# Side chains at the interface of a minibinder and a fungal cupin domain

A tyrosine on one of the target's strands lies in the middle of the binding site, with hydrophobic strand residues to one side and a short helix and loop to the other. The target is an RmlC-like cupin domain-containing protein from Aspergillaceae, and the binder is a helical minibinder of 85 residues. All structures and outcomes here come from a structural model, so the effects are plausible but untested predictions.

Target sequence: MMSQITSSTPHLFEDDLPESANTERKIFAEWASSVPFEKKADDFQIHNSKDLDTKIVPFLRSLNLLDKGYSLVQIPGPKYAPFHHSKGDAFIIPIEILGNSPSASGKPLQEGKRLYMKVNQEVKIEPKLRLLFILL

Starting binder: MSFDDDDAAIALFIDAFERMFDRLEALEEEDEDLFKEALLQISEERRRRLDEMFREYGHLNERWRELERRWRRFMRIRARLRREQ

This is the structural model for those sequences.
Amino acid sequence: MMSQITSSTPHLFEDDLPESANTERKIFAEWASSVPFEKKADDFQIHNSKDLDTKIVPFLRSLNLLDKGYSLVQIPGPKYAPFHHSKGDAFIIPIEILGNSPSASGKPLQEGKRLYMKVNQEVKIEPKLRLLFILL
Amino acid sequence: MSFDDDDAAIALFIDAFERMFDRLEALEEEDEDLFKEALLQISEERRRRLDEMFREYGHLNERWRELERRWRRFMRIRARLRREQ
């Protein structure tokens, strides 16, 4: 008598970053902690300098993602940020947890993990963290 | 669907591709070996999928049309690099 009633919940697939990628994540996170973020909406901020495009390279290379598009996003709170990706699959990669036990549609977000988001899912990202959104 | 409201998501996608192309252009000027590595990571399946996407969306507005032009330029370079492999 096993029944699952939560089938309407977004399906997010989580795996560990490889150790080399997690090392590069920590280096990238340290740089990202020192840069300004611009308010894009009430619920999230982004960083737009050309320095990002240089600093991100070792991390992307460690995951074979040099050919992918990305956004460096900060979700400061108090509101969640809705993410909807209708153009393909995506990764959501926590760069640094800033507080408040952040989550993606109820799934805890953790440094050293990577979430895979299928196309046409809506995901609610609860504060407080900095993340990379990778367009696959 | 007519009820699919993607305006924020579409803006995020345009931003992500603009950043990808800005990075590729910076690498092209500053680190040619890494630039070539990045282009050669694009699989043939992904190239075909993105060719179709940019062709479809290139008619929507000038930002998408510019993205299509930048994509075509990089894909010509990638094709040359693959022949040299």
């Amino acid at each position: 008598m096993m029944s699952q009633i939560t089938s309407s919940t977004p399906h997010l697939f989580e795996d560990d970053l490889p150790e080399s990628a997690n090392t590069e994540r920590k280096i990238f996170a340290e740089w990202a902690s020192s840069v300004p973020f611009e308010k894009k909406a009430d619920d999230f901020q982004i960083h737009n300098s050309k320095d990002l495009d240089t600093k991100i390279v070792p991390f992307l290379r460690s995951l074979n993602l040099l050919d992918k598009g990305y956004s460096l996003v900060q979700i400061p709170g108090p509101k969640y940020a809705p993410f909807h990706h209708s153009k393909g699959d995506a990764f959501i990669i926590p760069i640094e947890i800033l507080g408040n036990s952040p989550s993606a549609s109820g799934k805890p977000l953790q440094e050293g993990k990577r979430l895979y988001m299928k196309v046409n899912q809506e995901v609610k990202i609860e504060p407080k963290l900095r993340l990379l959104f990778i367009l696959l | 669907m007519s009820f699919d409201d993607d305006d924020a998501a579409i803006a995020l996608f345009i931003d992500a591709f603009e950043r990808m192309f800005d990075r590729l252009e910076a690498l092209e000027e500053e680190d040619e070996d890494l630039f070539k590595e990045a282009l050669l990571q694009i699989s043939e399946e992904r190239r075909r999928r993105l060719d179709e996407m940019f062709r479809e969306y290139g008619h929507l507005n000038e930002r998408w049309r510019e993205l299509e032009r930048r994509w075509r330029r990089f894909m010509r370079i990638r094709a040359r690099l693959r022949r040299e492999q």

Each trial is made on the current lead, the best design so far, and compared with it.

## 1. Position 37, second helix

Changing binder glutamate 37 to arginine leaves the ranking about level, and the starting design remains the lead. The glutamate forms a salt bridge with target Arg61 and packs against it and Leu66. Arginine loses these contacts and puts two positive charges close together. The bridge appears dispensable, although new hydrogen bonds elsewhere, including one from binder Asp15 to target Asn48, may offset its loss.

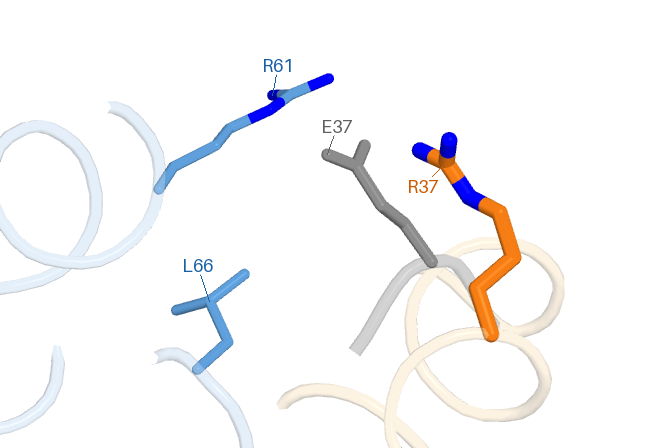
Glutamate 37 to arginine beside target Arg61 and Leu66, with the old side chain gray, the new one orange and target residues blue. Dashes in these pictures mark polar contacts in a single prediction; the text counts only contacts that most of the models share.

## 2. Position 19, first helix

With binder arginine 19 changed to leucine, predicted affinity falls sharply, and the substitution is dropped. The arginine hydrogen-bonds to target Asn48 and the backbone of Asn48 and Ser49, pairs with Asp53, and lies against Leu52 and Tyr70. The model cannot place the leucine variant reliably. Leucine has no polar tip, which suggests that those polar contacts help hold the binder in position.

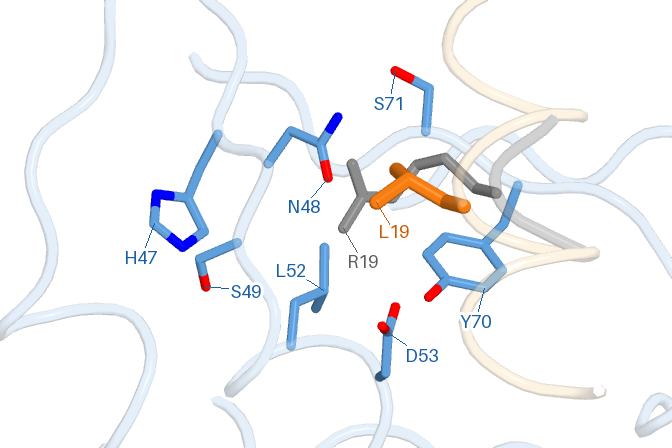
Arginine 19 to leucine, with target residues including Asn48, Ser49, Asp53 and Tyr70.

## 3. Position 26, first helix

The substitution of binder alanine 26 to valine ranks much higher and becomes the current lead. Alanine makes no steady contact, and valine only grazes target Lys50, Asp53 and Thr54. Elsewhere, binder Asp15 gains a hydrogen bond to target Asn48, while binder Arg19 and Arg23 give up some contacts. The extra bulk may adjust how the helix sits, but the contacts do not explain so large a gain.

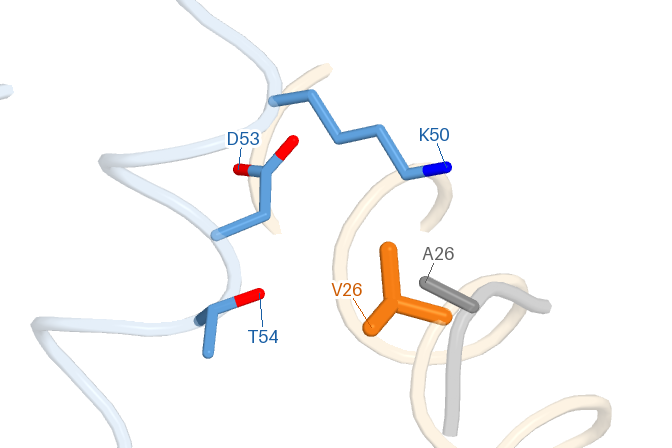
Alanine 26 to valine near target Lys50, Asp53 and Thr54.

## 4. Position 41, second helix

Binder glutamine 41 to histidine ranks far lower and is discarded. Histidine keeps the hydrogen bond to target Asn64 and the packing on Asp67, but no longer packs against Asn64 or bonds to the Leu66 backbone. Binder Arg46 also loses its salt bridge to target Asp67. A rigid ring probably fits this loop less well than a flexible polar chain.

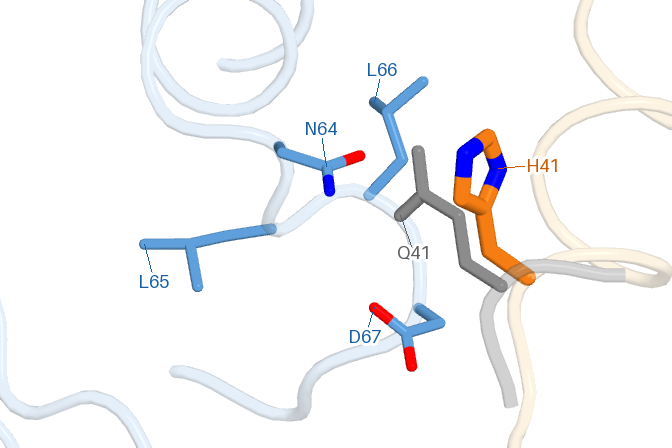
Glutamine 41 to histidine beside the target loop from Asn64 to Asp67.

## 5. Position 17, first helix

Predicted affinity falls steeply when binder phenylalanine 17 changes to valine, so phenylalanine stays. Its ring rests on target Leu135, which the shorter valine hardly reaches. Target Asp67 also loses its packing with binder Ile42 and its salt bridge with binder Arg46. The ring may therefore both cover a hydrophobic spot and support neighbouring parts of the binder.

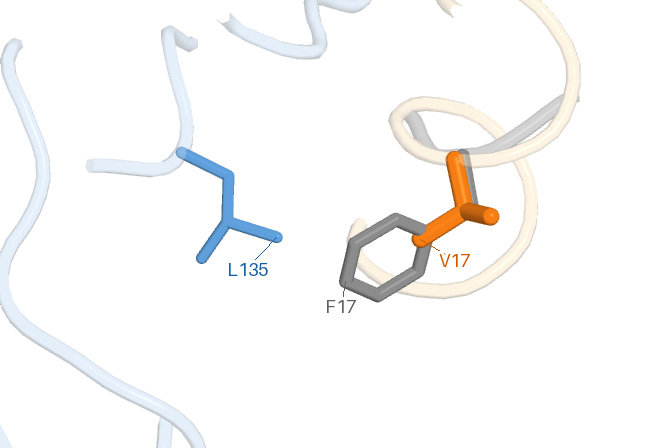
Phenylalanine 17 to valine next to target Leu135.

## 6. Position 23, first helix

Changing binder arginine 23 to valine raises predicted affinity, and this design takes the lead. Arginine stretches across target Val57, Leu60 and Tyr70 to hydrogen-bond with the backbone of Leu66 and Lys68. Valine simply packs on Asp53 and Tyr70. Binder Leu27 now reaches target Leu66, and binder Gln41 trades its bond to the Leu66 backbone for bonds to Asp67 and the Asn64 backbone. A compact side chain seems to suit this partly hydrophobic area, perhaps by letting its neighbours settle against the target.

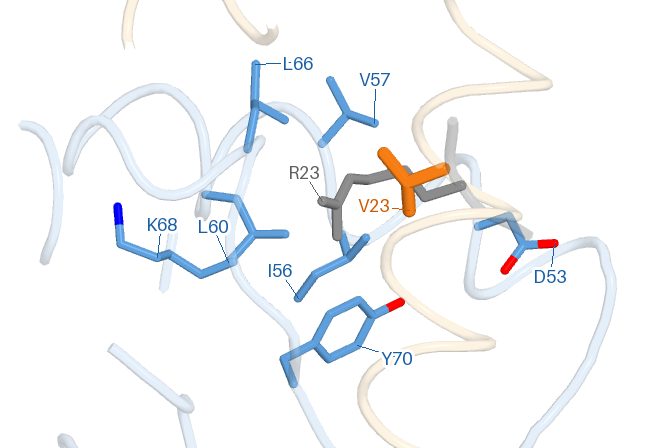
Arginine 23 to valine among target residues including Asp53, Val57, Leu66 and Tyr70.

## 7. Positions 12 and 34, first and second helices

Together, binder leucine 12 to alanine and leucine 34 to glutamine rank much lower, and neither is kept. Leu12 packs on target Phe83 and Phe133, whereas alanine holds no steady contact. Gln34 still lies against target Arg61 and Leu66, although binder Ala38 loses touch with Leu66. Uncovering the aromatic patch is a likely cost, but the paired substitutions cannot be judged separately.

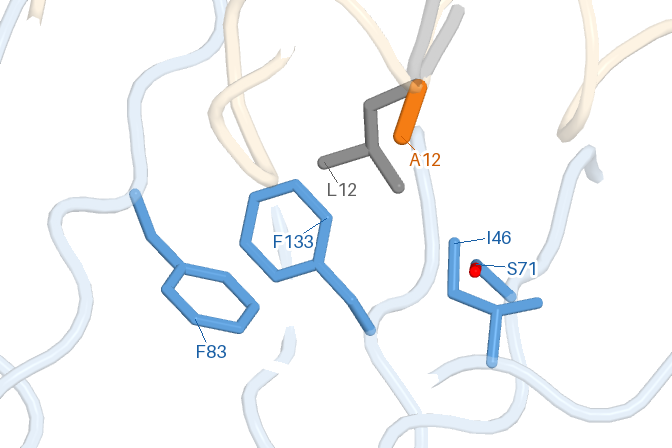
Leucine 12 to alanine with target Ile46, Ser71, Phe83 and Phe133.

## 8. Position 13, first helix

The ranking hardly moves with binder phenylalanine 13 to arginine, and the lead is unchanged. Phenylalanine touches target His85 and Leu135, while arginine keeps only the Leu135 contact. Its hydrocarbon stem may stand in for part of the ring, so an aromatic side chain does not appear necessary here.

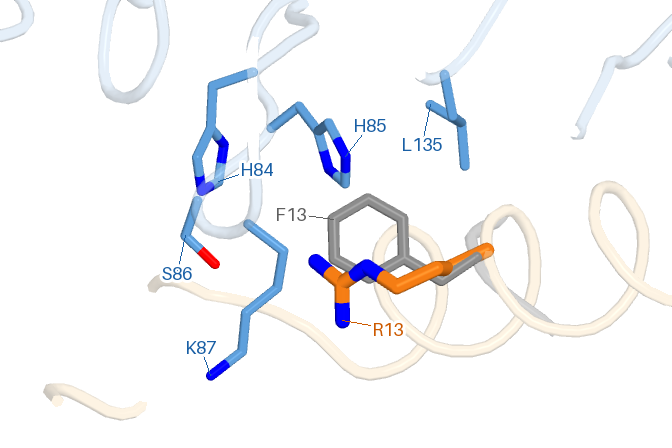
Phenylalanine 13 to arginine near target His84 to Lys87 and Leu135.

## 9. Positions 9 and 13, first helix

Binder alanine 9 to glutamate, combined with phenylalanine 13 to methionine, ranks higher, and both are carried forward. Where alanine had no steady contact, glutamate packs along target His84, His85 and Ser86, hydrogen-bonding to His84 and to the side chain and backbone of Ser86. Methionine keeps the His85 contact but lets go of Leu135, and binder Asp5 now sits near the like-charged target Glu122. A carboxylate suits the loop's hydrogen-bond donors and could account for the gain, but neither substitution is tested alone.

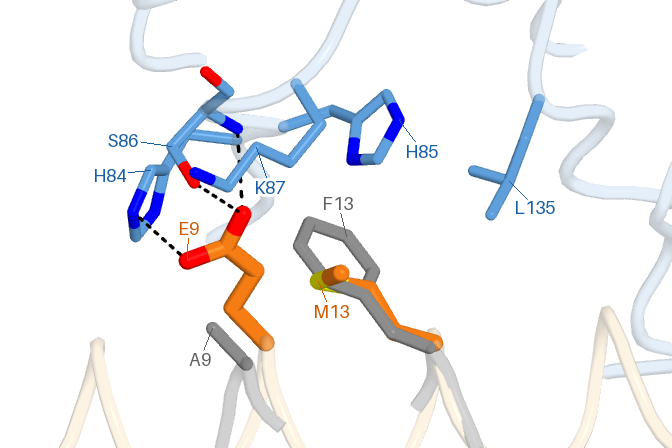
Alanine 9 to glutamate and phenylalanine 13 to methionine, with target His84 to Lys87 and Leu135.

## 10. Position 27, first helix

For binder leucine 27 to glutamate, predicted affinity falls a long way, and leucine is retained. It packs on target Val57 and Leu66, while the glutamate variant has no dependable modelled pose. The likely problem is the cost of burying a charge against hydrophobic side chains that cannot replace the water around it.

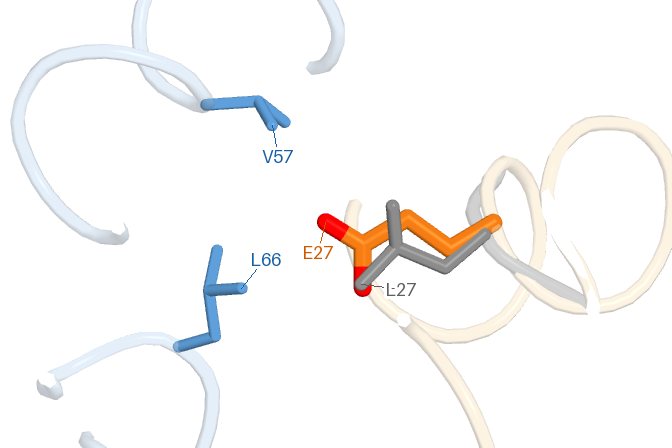
Leucine 27 to glutamate by target Val57 and Leu66, with the variant laid onto the earlier design's pose.

## 11. Position 41, second helix

Binder glutamine 41 to arginine ranks about the same as the current lead and is not adopted. Glutamine here hydrogen-bonds to target Asp67 and the Asn64 backbone. Arginine bonds to Asn64 and packs on both residues. Set beside the histidine result, this suggests that a flexible polar chain matters more than any particular hydrogen bond.

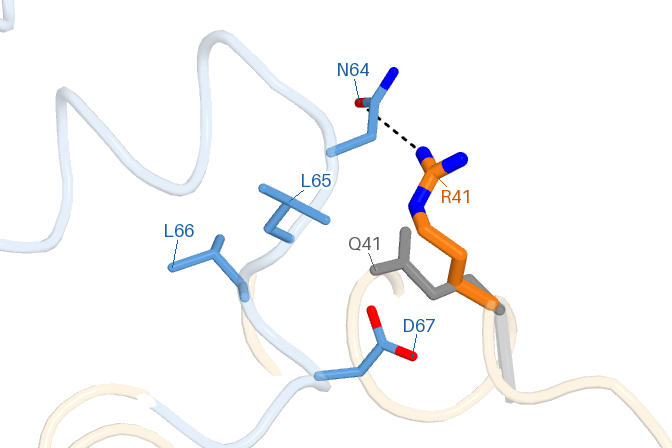
Glutamine 41 to arginine beside target Asn64 to Asp67.

## 12. Position 22, first helix

Predicted affinity holds steady with binder aspartate 22 to asparagine, so the lead stands. A like-charge pairing with target Asp53 becomes a hydrogen bond, and binder Arg19 gains a salt bridge to Asp53. However, binder Asp15 exchanges its hydrogen bonds to target Asn48 and Ser71 for a salt bridge to Lys40. These gains and losses may cancel.

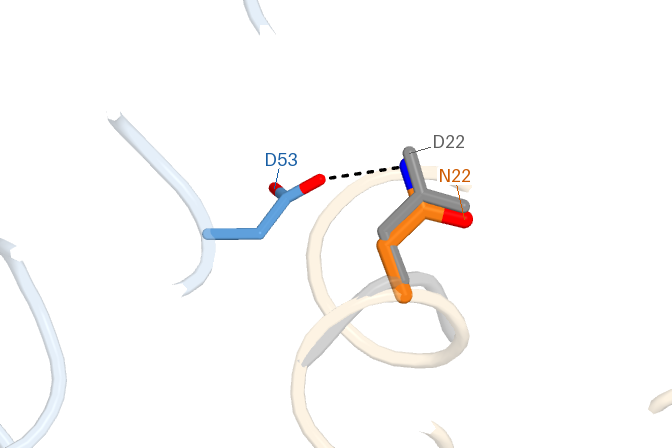
Aspartate 22 to asparagine next to target Asp53.

## 13. Position 45, third helix

Changing binder glutamate 45 to arginine makes no appreciable difference to the ranking, and it is left out. Neither side chain makes steady contact with the target, which probably explains why reversing the charge matters so little.

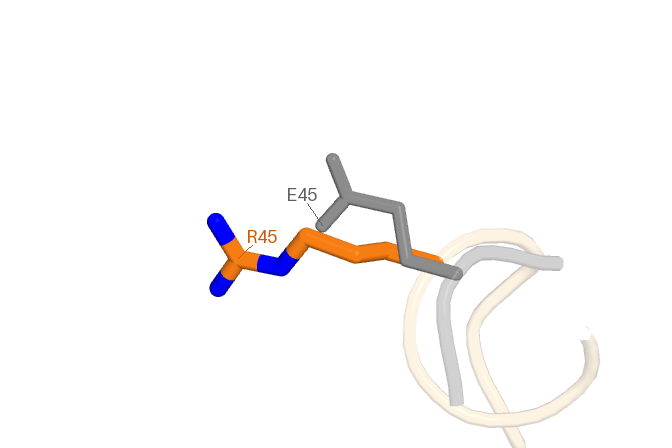
Glutamate 45 to arginine, with no target residue close enough to be drawn.

## 14. Position 34, second helix

Binder leucine 34 to alanine ranks level with the current lead and does not replace it. Leucine packs on target Arg61 and Leu66, while alanine only brushes Arg61. A new salt bridge from binder Asp31 to target Arg61 may compensate. This tolerance points toward position 12 as the source of the loss in trial 7, although glutamine at 34 could behave differently from alanine.

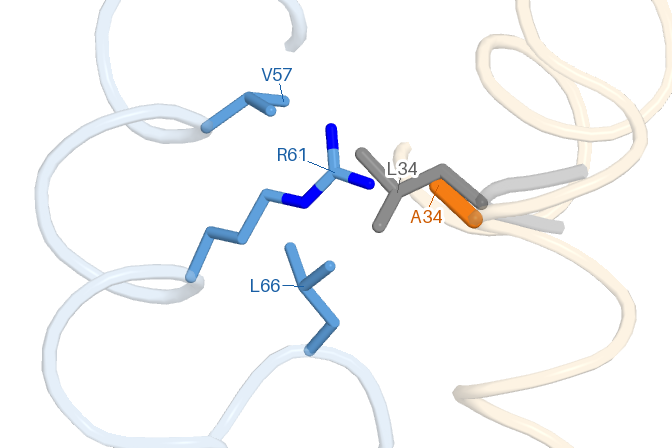
Leucine 34 to alanine near target Val57, Arg61 and Leu66.

## 15. Position 11, first helix

With binder alanine 11 changed to isoleucine, predicted affinity is essentially unchanged, and alanine stays. Isoleucine reaches target Lys40 and Phe44, where alanine has no steady contact. The added packing may be too peripheral to contribute much.

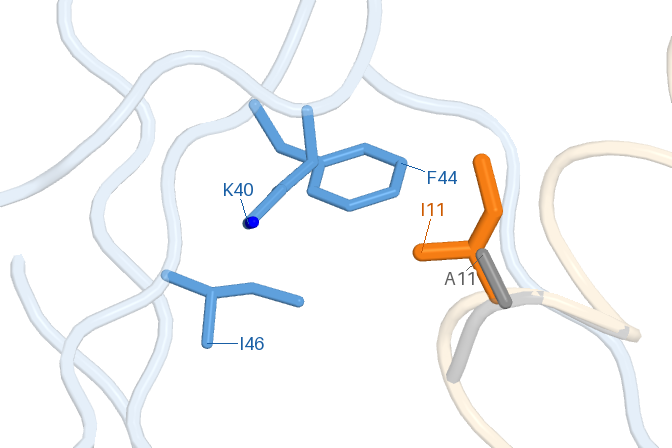
Alanine 11 to isoleucine with target Lys40, Phe44 and Ile46.

## 16. Position 19, first helix

Binder arginine 19 to tryptophan ranks far below the current lead and is set aside. Tryptophan still packs on target Asn48 and Tyr70 and adds Leu52, but loses the hydrogen bond to Asn48. Binder Asp15 also loses its packing on target Ile46 and its bonds to Asn48 and Ser71, pairing with Lys40 instead. As with leucine, a hydrophobic side chain seems unable to replace arginine's long reach and polar tip.

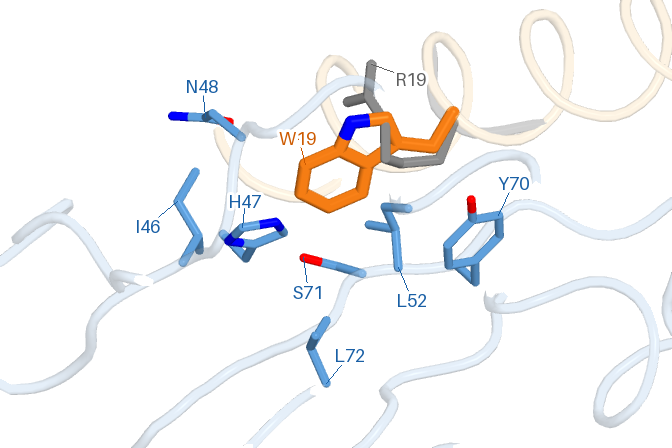
Arginine 19 to tryptophan among target residues including Asn48, Leu52, Tyr70 and Ser71.

## The resulting design

The best design comes from trial 9 and carries alanine 9 to glutamate, phenylalanine 13 to methionine, arginine 23 to valine and alanine 26 to valine. It ranks far higher than the start, and its interface is modelled with confidence.

Final binder: MSFDDDDAEIALMIDAFERMFDVLEVLEEEDEDLFKEALLQISEERRRRLDEMFREYGHLNERWRELERRWRRFMRIRARLRREQ

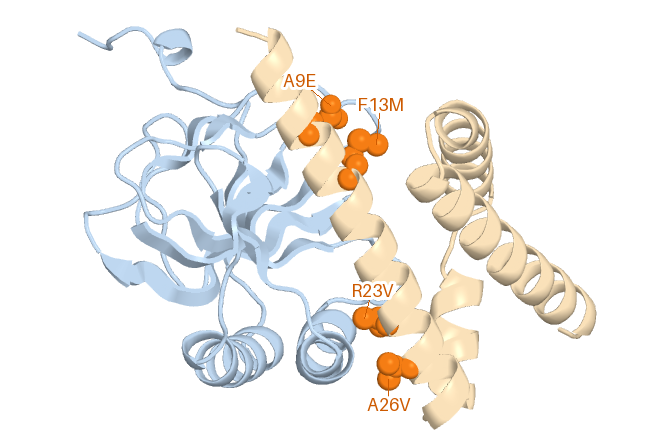
The whole final complex, with the target pale blue, the binder pale orange and the side chains that differ from the start as orange spheres.

## What this target wants

The predictions favor a first helix that lays hydrophobic side chains along the site. That means a large one at binder position 17 for target Leu135, leucine at 27 for Val57 and Leu66, and probably leucine at 12 for Phe83 and Phe133. Valine is favored at 23, against target Tyr70, and at 26, for less clear reasons.

The favored polar residues are arginine at binder position 19 for target Asn48 and a flexible glutamine or arginine at 41 for the Asn64 to Asp67 loop. Glutamate at 9, facing target His84 and Ser86, is favored together with methionine at 13. The salt bridge from binder Arg46 to target Asp67 disappears in two much lower-ranked variants and may be worth preserving, though it is not tested directly.

Binder positions 11, 13, 22, 34, 37 and 45 each tolerate a single substitution with little predicted effect, even when it adds packing or removes a like-charge pairing. The predictions argue against leucine or tryptophan at 19, a small side chain at 17, a negative charge at 27 and histidine at 41.